# A helical minibinder against a Devosia MarR family regulator

An arginine stood out on one helix of the target, a MarR family transcriptional regulator from Devosia. In the starting model, acidic side chains and a tyrosine from the 77-residue minibinder gathered around it. All verdicts on binding were computed from predicted structures, and nothing was measured.

Target sequence: MAVLDLKHLPGHLARRFHQISTTLFDVEMSRVGLVLTPVQFAALVALRDRPDVDQATLAATIAYDRTTIGGVIDRLAEKGMVERNADPSDRRCKRLKLAPAGRDALAIAEPLVARSQQELVSSLSATEQEQLLGLMQKVVDALGDKSRTSRSH

Starting binder sequence: SRIERELERAIEEFLARPGDRRLADELYRVAKEAERAGVRLPGGVNVELLADYADQYRYDPIFFDSLRDLAQRVLRR

The two are predicted to dock like this:
């Protein structure tokens, strides 16, 4: 069995890439005094794009498990950014929507996040950026179900 | 303050045993108390952000590096 070179393992590189991405995100948020994590931002984007969804749909949309999303939504609700409302047809099911503060935070955050993502790939040519995204998406599309511990249907 | 000392202790215990679920839960609990009390943390750490990452780490280890970075900055002089 060949000795693994950690520096060239895709998973190790992905972890380093994620660390850099999160750092750049946090720097941009701090410059405007906005307190959001990347997954909180992703939840806000998803709710703007698809309002009035349940928690399981949100989790699937942003590729996080339902337990993680529950905590994220709790924190966003505490911040006044997201509202939870009972589904009239099923009281156990909550419908989620952006509150005005969440919409305002998203409007401020979105251009800053876009800047952080451009910085993340700024050492790459436009062609290389397209190739990177395409290859990453190809892997995710083929194997995405293996990244989740449980899935509600 | 008492809350600040409690948070530093929770951070130290967490960093010593980051896989211990009870210590991660305790870190989150104390971070939320510190946030509500308006505690200002050293190292330029926003206590609300610390609480956010402490919460997220409880459910997903991918957030460990973000939480650890903030936690270490609180303890650094």
């Amino acid at each position: 069995m060949a000795v693994l070179d950690l520096k060239h393992l895709p998973g190790h590189l992905a972890r380093r890439f994620h660390q850099i991405s999160t750092t750049l995100f946090d720097v941009e948020m701090s410059r405007v005094g906005l307190v959001l994590t990347p997954v909180q931002f992703a939840a806000l984007v998803a709710l703007r794009d698809r309002p009035d969804v349940d928690q399981a749909t949100l989790a699937a949309t942003i590729a996080y498990d339902r337990t993680t999303i529950g905590g994220v939504i709790d924190r966003l609700a505490e911040k006044g950014m997201v509202e939870r409302n009972a589904d009239p047809s099923d009281r156990r099911c909550k419908r989620l929507k952006l509150a005005p503060a969440g919409r305002d935070a998203l409007a401020i955050a979105e251009p800053l996040v876009a800047r952080s993502q451009q910085e993340l790939v700024s050492s790459l040519s436009a062609t290389e950026q397209e190739q990177l995204l395409g290859l990453m998406q190809k892997v995710v599309d083929a194997l995405g179900d293996k990244s989740r511990t449980s899935r509600s249907h | 303050s008492r809350i600040e000392r409690e948070l530093e202790r929770a951070i130290e215990e967490f960093l010593a045993r980051p896989g211990d679920r009870r210590l991660a839960d305790e870190l989150y609990r104390v971070a939320k108390e510190a946030e509500r009390a308006g505690v200002r943390l050293p190292g330029g750490v926003n206590v609300e952000l610390l609480a956010d990452y402490a919460d997220q780490y409880r459910y997903d280890p991918i957030f460990f590096d973000s939480l650890r970075d903030l936690a270490q900055r609180v303890l650094r002089r």

That arginine, Arg75, formed salt bridges with the binder's Glu35 and Asp52. The binder's third helix ran past target Lys79 and the stretch from Val35 to Gln40, while its fourth helix reached target Arg15 and Gln19. All replacements below were made in the binder.

## D55N/Q56E

With D55N/Q56E, the modelled interface improved over the start. On the third helix, Asn55 stayed against target Arg75 and added a hydrogen bond to the backbone of target Gly71. Glu56 kept the glutamine's hydrogen bond to target Thr37 and its contact with Val39, and also reached Val72. An amide can donate a hydrogen bond where aspartate cannot, and a carboxylate is a strong acceptor, so either replacement could have helped. This variant became the working design.

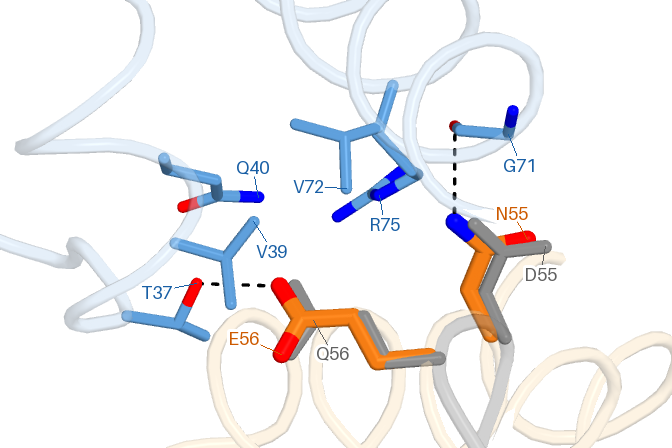
D55N/Q56E, with old side chains in gray, new ones in orange, and target residues including Thr37, Val39, Gly71 and Arg75 in blue. Here and below, any dashes link polar atoms that lie close in one sampled model; the discussion ignores those that don't recur across predictions.

## E48R/D52N

E48R/D52N was predicted to be severely damaging. Binder Glu48 had paired with target Lys79, and binder Asp52 with both Arg75 and Lys79. Asn52 still hydrogen-bonded to target Gln40 and Arg75 but offered no charge, while Arg48 placed a positive group beside Lys79. Together they probably spoiled the charge match with this basic patch.

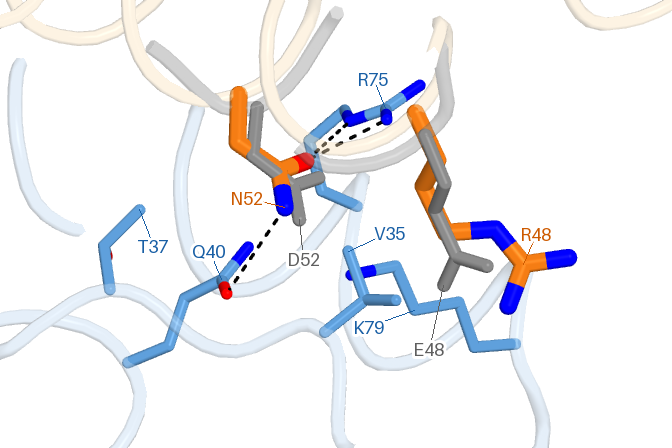
E48R/D52N beside target Val35, Gln40, Arg75 and Lys79.

## K32H/D52Y

The modelled interface deteriorated sharply with K32H/D52Y. The variant could not be placed reliably on the target, so its contacts were unknown. It gave up Lys32, the second helix's partner for target Glu78, and put a bulky neutral ring where Asp52 had bridged target Arg75 and Lys79. Either loss could have contributed.

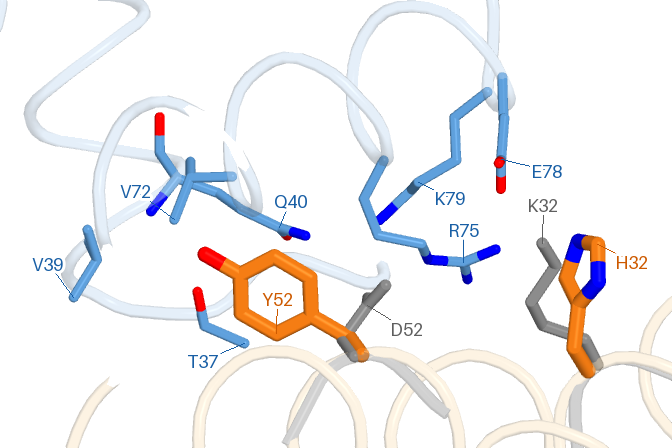
K32H/D52Y laid onto the working design's pose, near target Gln40, Arg75, Glu78 and Lys79.

## D52E/Y53K

For D52E/Y53K, the prediction was a large deterioration. Glu52 retained the salt bridges to target Arg75 and Lys79 and the hydrogen bond to Gln40. Binder Tyr53 had hydrogen-bonded to target Asp26 and lain against Thr22, Thr37 and Pro38, whereas Lys53 made only a salt bridge to Asp26. An ion pair may have been a poor substitute for the ring's broad surface, although the longer acid at position 52 could also have been responsible.

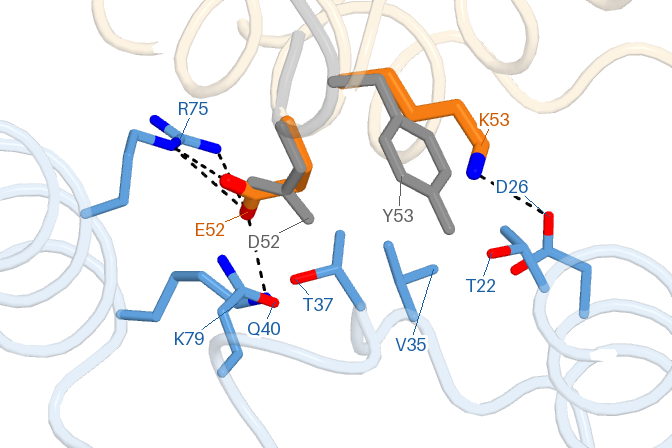
D52E/Y53K with target Thr22, Asp26, Thr37, Gln40, Arg75 and Lys79.

## E56K

E56K alone was predicted to be highly damaging. No dependable arrangement of the complex emerged. Binder Glu56 had hydrogen-bonded to target Thr37 next to Val39 and Val72. Lysine is longer, oppositely charged and unable to accept a hydrogen bond, and it probably fitted that niche poorly.

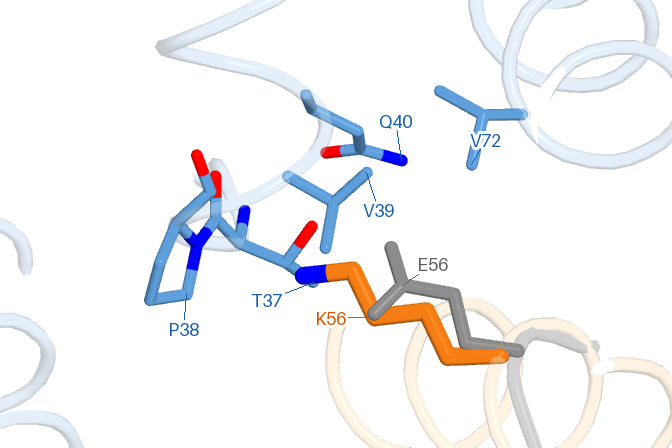
E56K superimposed on the working design's pose, among target Thr37, Pro38, Val39, Gln40 and Val72.

## E48H/Y53D

E48H/Y53D made the modelled interface much worse. The binder's position was uncertain, leaving only the earlier contacts to reason from. His48 removed an acidic partner of target Lys79, and Asp53 exchanged the tyrosine ring for a negative charge that would have faced target Asp26.

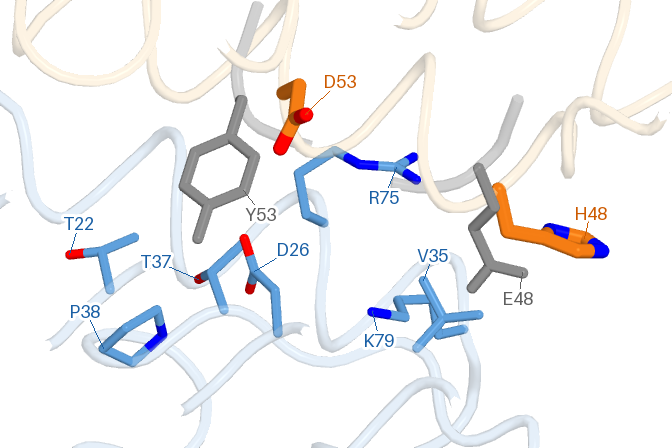
E48H/Y53D with target Asp26, Val35, Thr37, Pro38 and Lys79.

## Y28E

The modelled interface deteriorated with Y28E. Tyr28, on the binder's second helix, had rested against target Arg75, but Glu28 found no lasting partner despite its complementary charge. Binder Asn55 also lost its bond to target Gly71, although binder Asp65 gained one to target Gln19. The ring may have helped seat this edge of the interface.

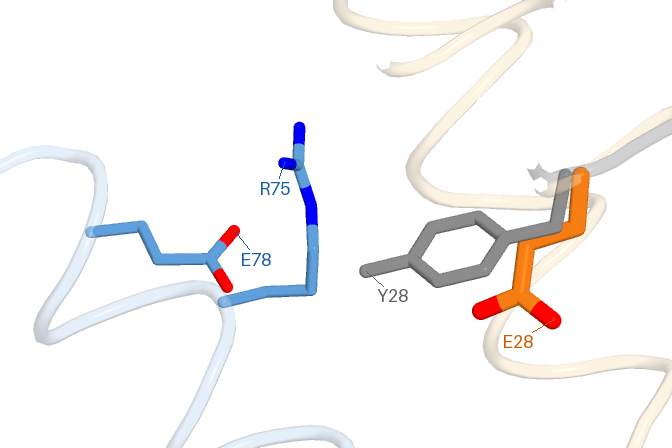
Y28E near target Arg75 and Glu78.

## F63Y

F63Y was predicted to be tolerated, leaving the interface about as good as before. In the loop after the binder's third helix, Phe63 had touched target Val39. Tyr63 instead met target His18 and hydrogen-bonded to Tyr64, so a polar gain may have offset a nonpolar loss. The working design kept phenylalanine.

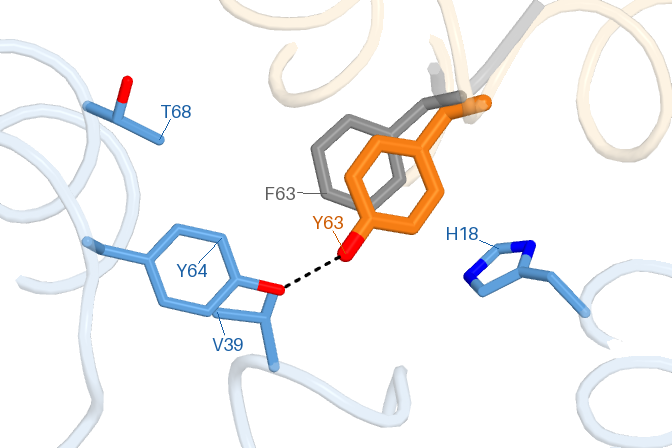
F63Y among target His18, Val39, Tyr64 and Thr68.

## D60N/D69R

D60N/D69R was predicted to be advantageous. Asp60 in the binder's loop had sat close to the target's Asp65, and Asn60 turned that like-charge encounter into a hydrogen bond. On the fourth helix, Asp69 had lacked a stable contact, whereas Arg69 formed a salt bridge with target Asp26. Binder Phe63 also gained contact with target Tyr64 and Thr68, while binder Tyr28 drifted from Arg75. Both replacements plausibly suited their acidic neighbours, and both entered the working design.

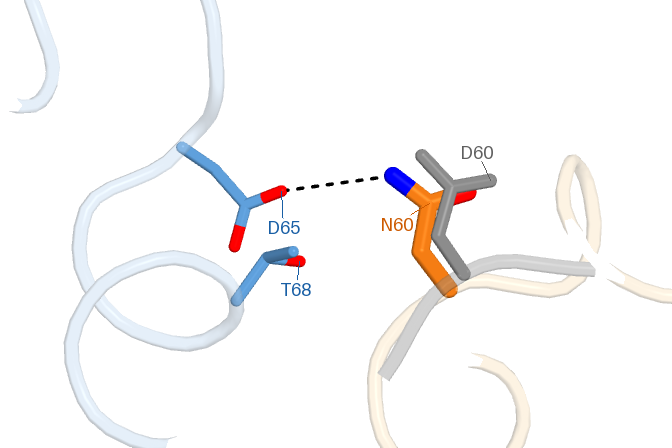
D60N beside target Asp65 and Thr68.

## E48D/N55A

Against the updated working design, E48D/N55A gave a poorer modelled interface. The shorter Asp48 still touched target Val35 but no longer paired with Lys79. Ala55 lay against target Arg75 and had no side-chain donor for the Gly71 backbone. Lost reach, the lost hydrogen bond, or both could explain the decline.

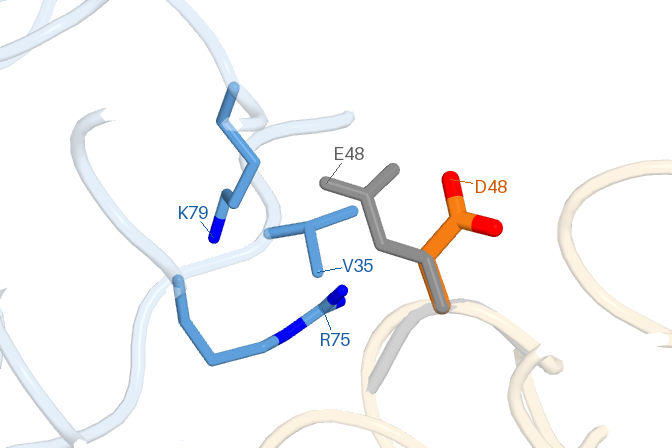
E48D with target Val35, Arg75 and Lys79.

## E56I/R69I

A steep deterioration of the modelled interface followed E56I/R69I. Ile56 nestled against target Val39, Thr68 and Val72 but could not hydrogen-bond to Thr37. Ile69 lost the salt bridge to target Asp26 and only grazed Gln19, and binder Asn60 lost its bond to target Asp65. The added nonpolar contact apparently did not repay these polar losses.

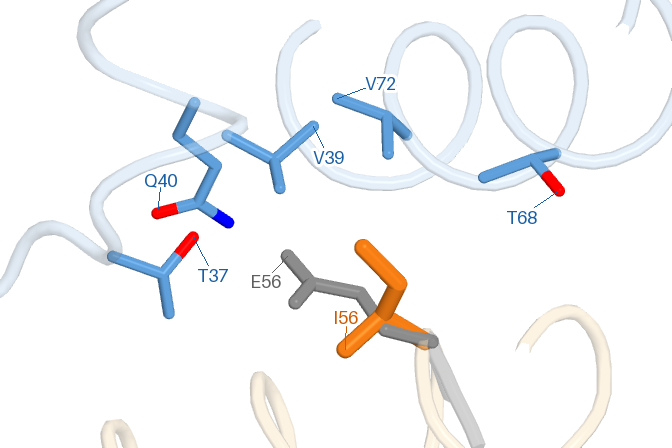
E56I among target Thr37, Val39, Thr68 and Val72.

## Y28G/E56Q

Y28G/E56Q was predicted to be very damaging. Binder Tyr28 had by then only brushed target Arg75, and Gly28 made no persistent contact. Gln56 kept the hydrogen bond to target Thr37 but lost touch with Val39. These modest changes did not explain so large an effect. Glycine may have destabilized the second helix, or the charge at position 56 may have mattered.

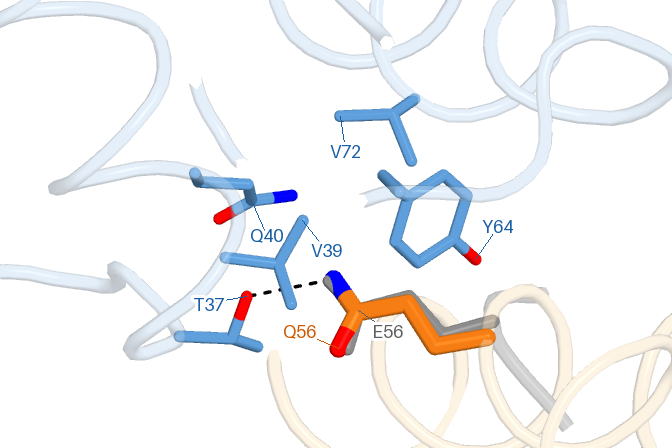
E56Q with target Thr37, Val39, Gln40, Tyr64 and Val72.

## E56L/F63H

With E56L/F63H, the modelled interface deteriorated greatly. Leu56 touched target Thr37 without the glutamate's hydrogen bond. Binder Phe63 had fitted against target Val39, Tyr64 and Thr68, but the smaller, more polar His63 only skimmed Val39 and Tyr64. The bond from binder Asn60 to target Asp65 also disappeared, suggesting that the surrounding region had loosened.

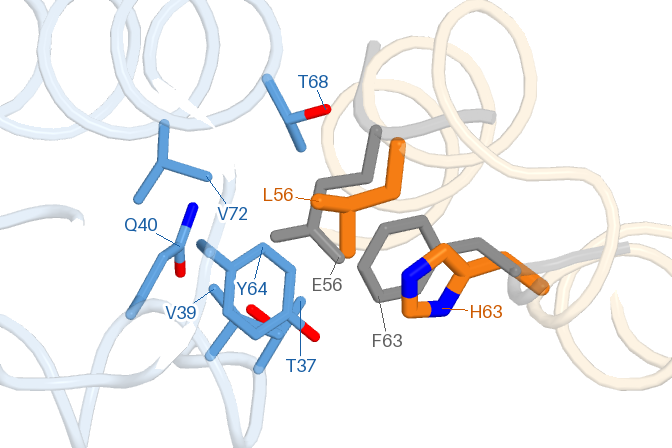
E56L/F63H near target Thr37, Val39, Tyr64 and Thr68.

## S66D/R69D

S66D/R69D, both on the fourth helix, was predicted to be damaging. Ser66 had scarcely reached target Thr22, and Asp66 gained hydrogen bonds to both His18 and Thr22. Asp69, however, gave up the salt bridge to target Asp26. That loss, or the extra negative charge near Asp26, seemed to outweigh the new bonds.

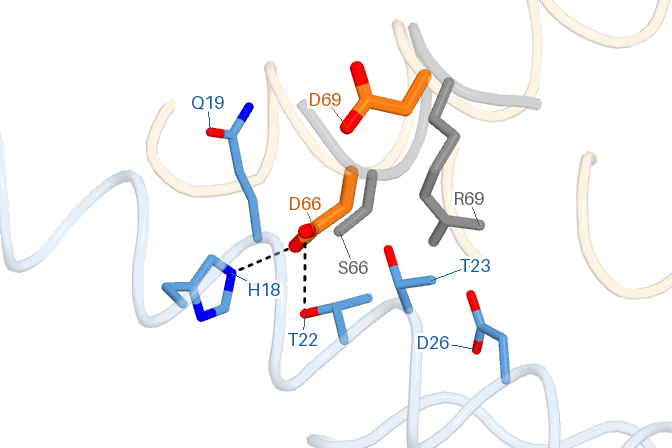
S66D/R69D facing target His18, Gln19, Thr22, Thr23 and Asp26.

## E56K/R68W

The predicted damage from E56K/R68W was severe, and the variant had no trustworthy placement on the target. Binder Arg68 had made only glancing contact with target Gln19, whereas Glu56 had bonded to target Thr37. Lysine at position 56 had already been highly damaging alone, so little could be inferred about the tryptophan.

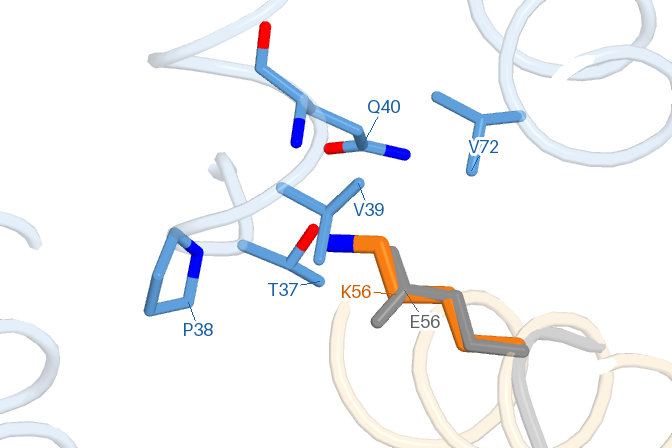
E56K laid onto the working design's pose, beside target Thr37, Val39, Gln40 and Val72.

## Y59L

Y59L improved the modelled interface. At the end of the third helix, Tyr59 had covered target Thr67, Thr68 and Gly71. Leu59 kept only the contacts with Thr68 and Gly71, and neighbouring binder Asn60 gained a hydrogen bond to target Thr68. A more compact nonpolar side chain may have settled better against this helical surface. Leu59 was carried into the working design.

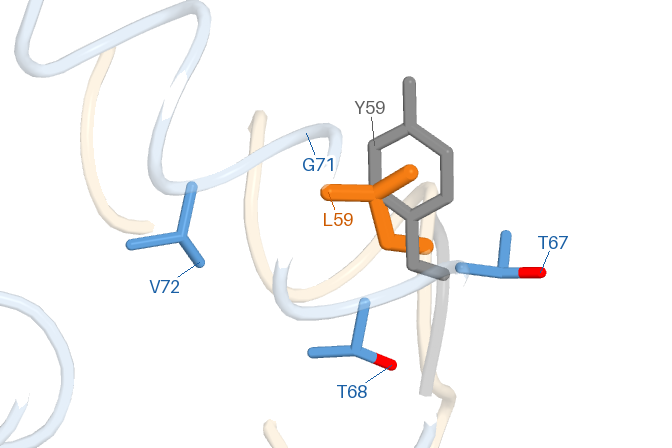
Y59L against target Thr67, Thr68, Gly71 and Val72.

## K32Y/D65N

K32Y/D65N was predicted to be strongly damaging. Tyr32 touched target Glu78 without the lysine's salt bridge. The binder's Asp65 had paired with target Arg15 and hydrogen-bonded to Gln19, while Asn65 merely rested against Gln19. Binder Asn60 also lost its bond to the target's Asp65. Removing charge pairs on both flanks was the likely cause, though their shares could not be separated.

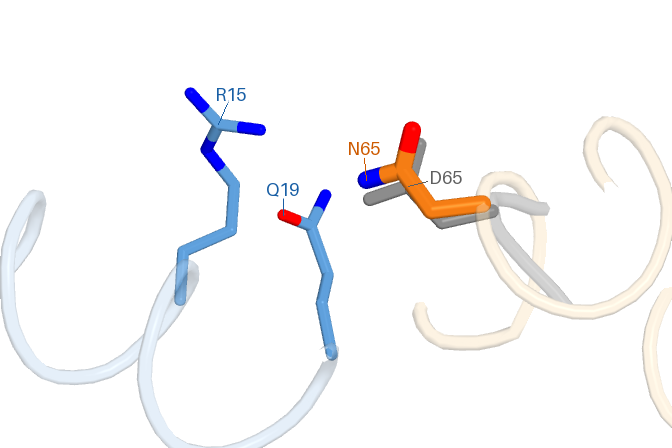
Binder D65N beside target Arg15 and Gln19.

## D55N/Q56E/Y59L/D60N/D69R

The best design overall carried D55N/Q56E/Y59L/D60N/D69R. Its interface was confidently predicted and greatly improved over the starting model.

Final binder sequence: SRIERELERAIEEFLARPGDRRLADELYRVAKEAERAGVRLPGGVNVELLADYANEYRLNPIFFDSLRRLAQRVLRR

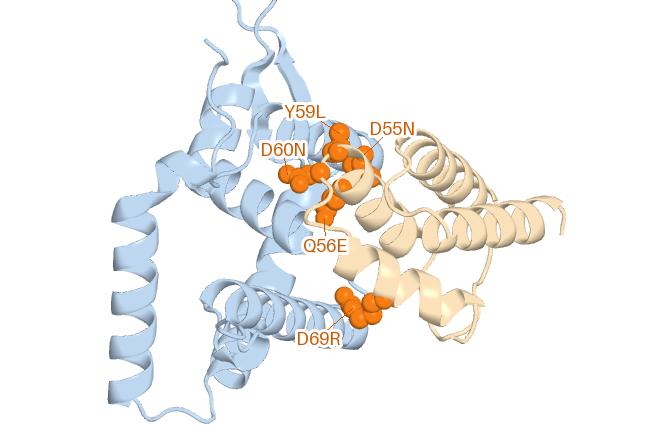
The whole final complex, with the target in pale blue, the binder in pale orange and side chains changed from the start as orange spheres.

The predictions favored an acidic third helix as the core of the interface. Binder Glu48 and Asp52 met the target's basic patch of Arg75 and Lys79, and binder Glu56 bonded to target Thr37. Lysine at position 56 was damaging alone, while isoleucine, leucine and glutamine fared badly alongside other replacements. Every variant altering position 48 or 52 also lost ground, even with charge preserved, although each carried a second change.

Around those acids, the favored binder had an aromatic Tyr53 over target Asp26, Thr37 and Pro38, a compact Leu59 against Thr68 and Gly71, and a ring at position 63, where phenylalanine and tyrosine served about equally. Amides at binder positions 55 and 60 bonded to the target's Gly71 backbone and Asp65. On the flanks, binder Lys32, Glu35, Asp65 and Arg69 paired with target Glu78, Arg75, Arg15 and Asp26, respectively. Most of these preferences came from paired replacements, and Glu35 was never varied.

The predictions argued against positive charge beside target Lys79, acids facing target Asp26 or Asp65, glutamate in place of binder Tyr28, and trading established salt bridges or hydrogen bonds for nonpolar bulk.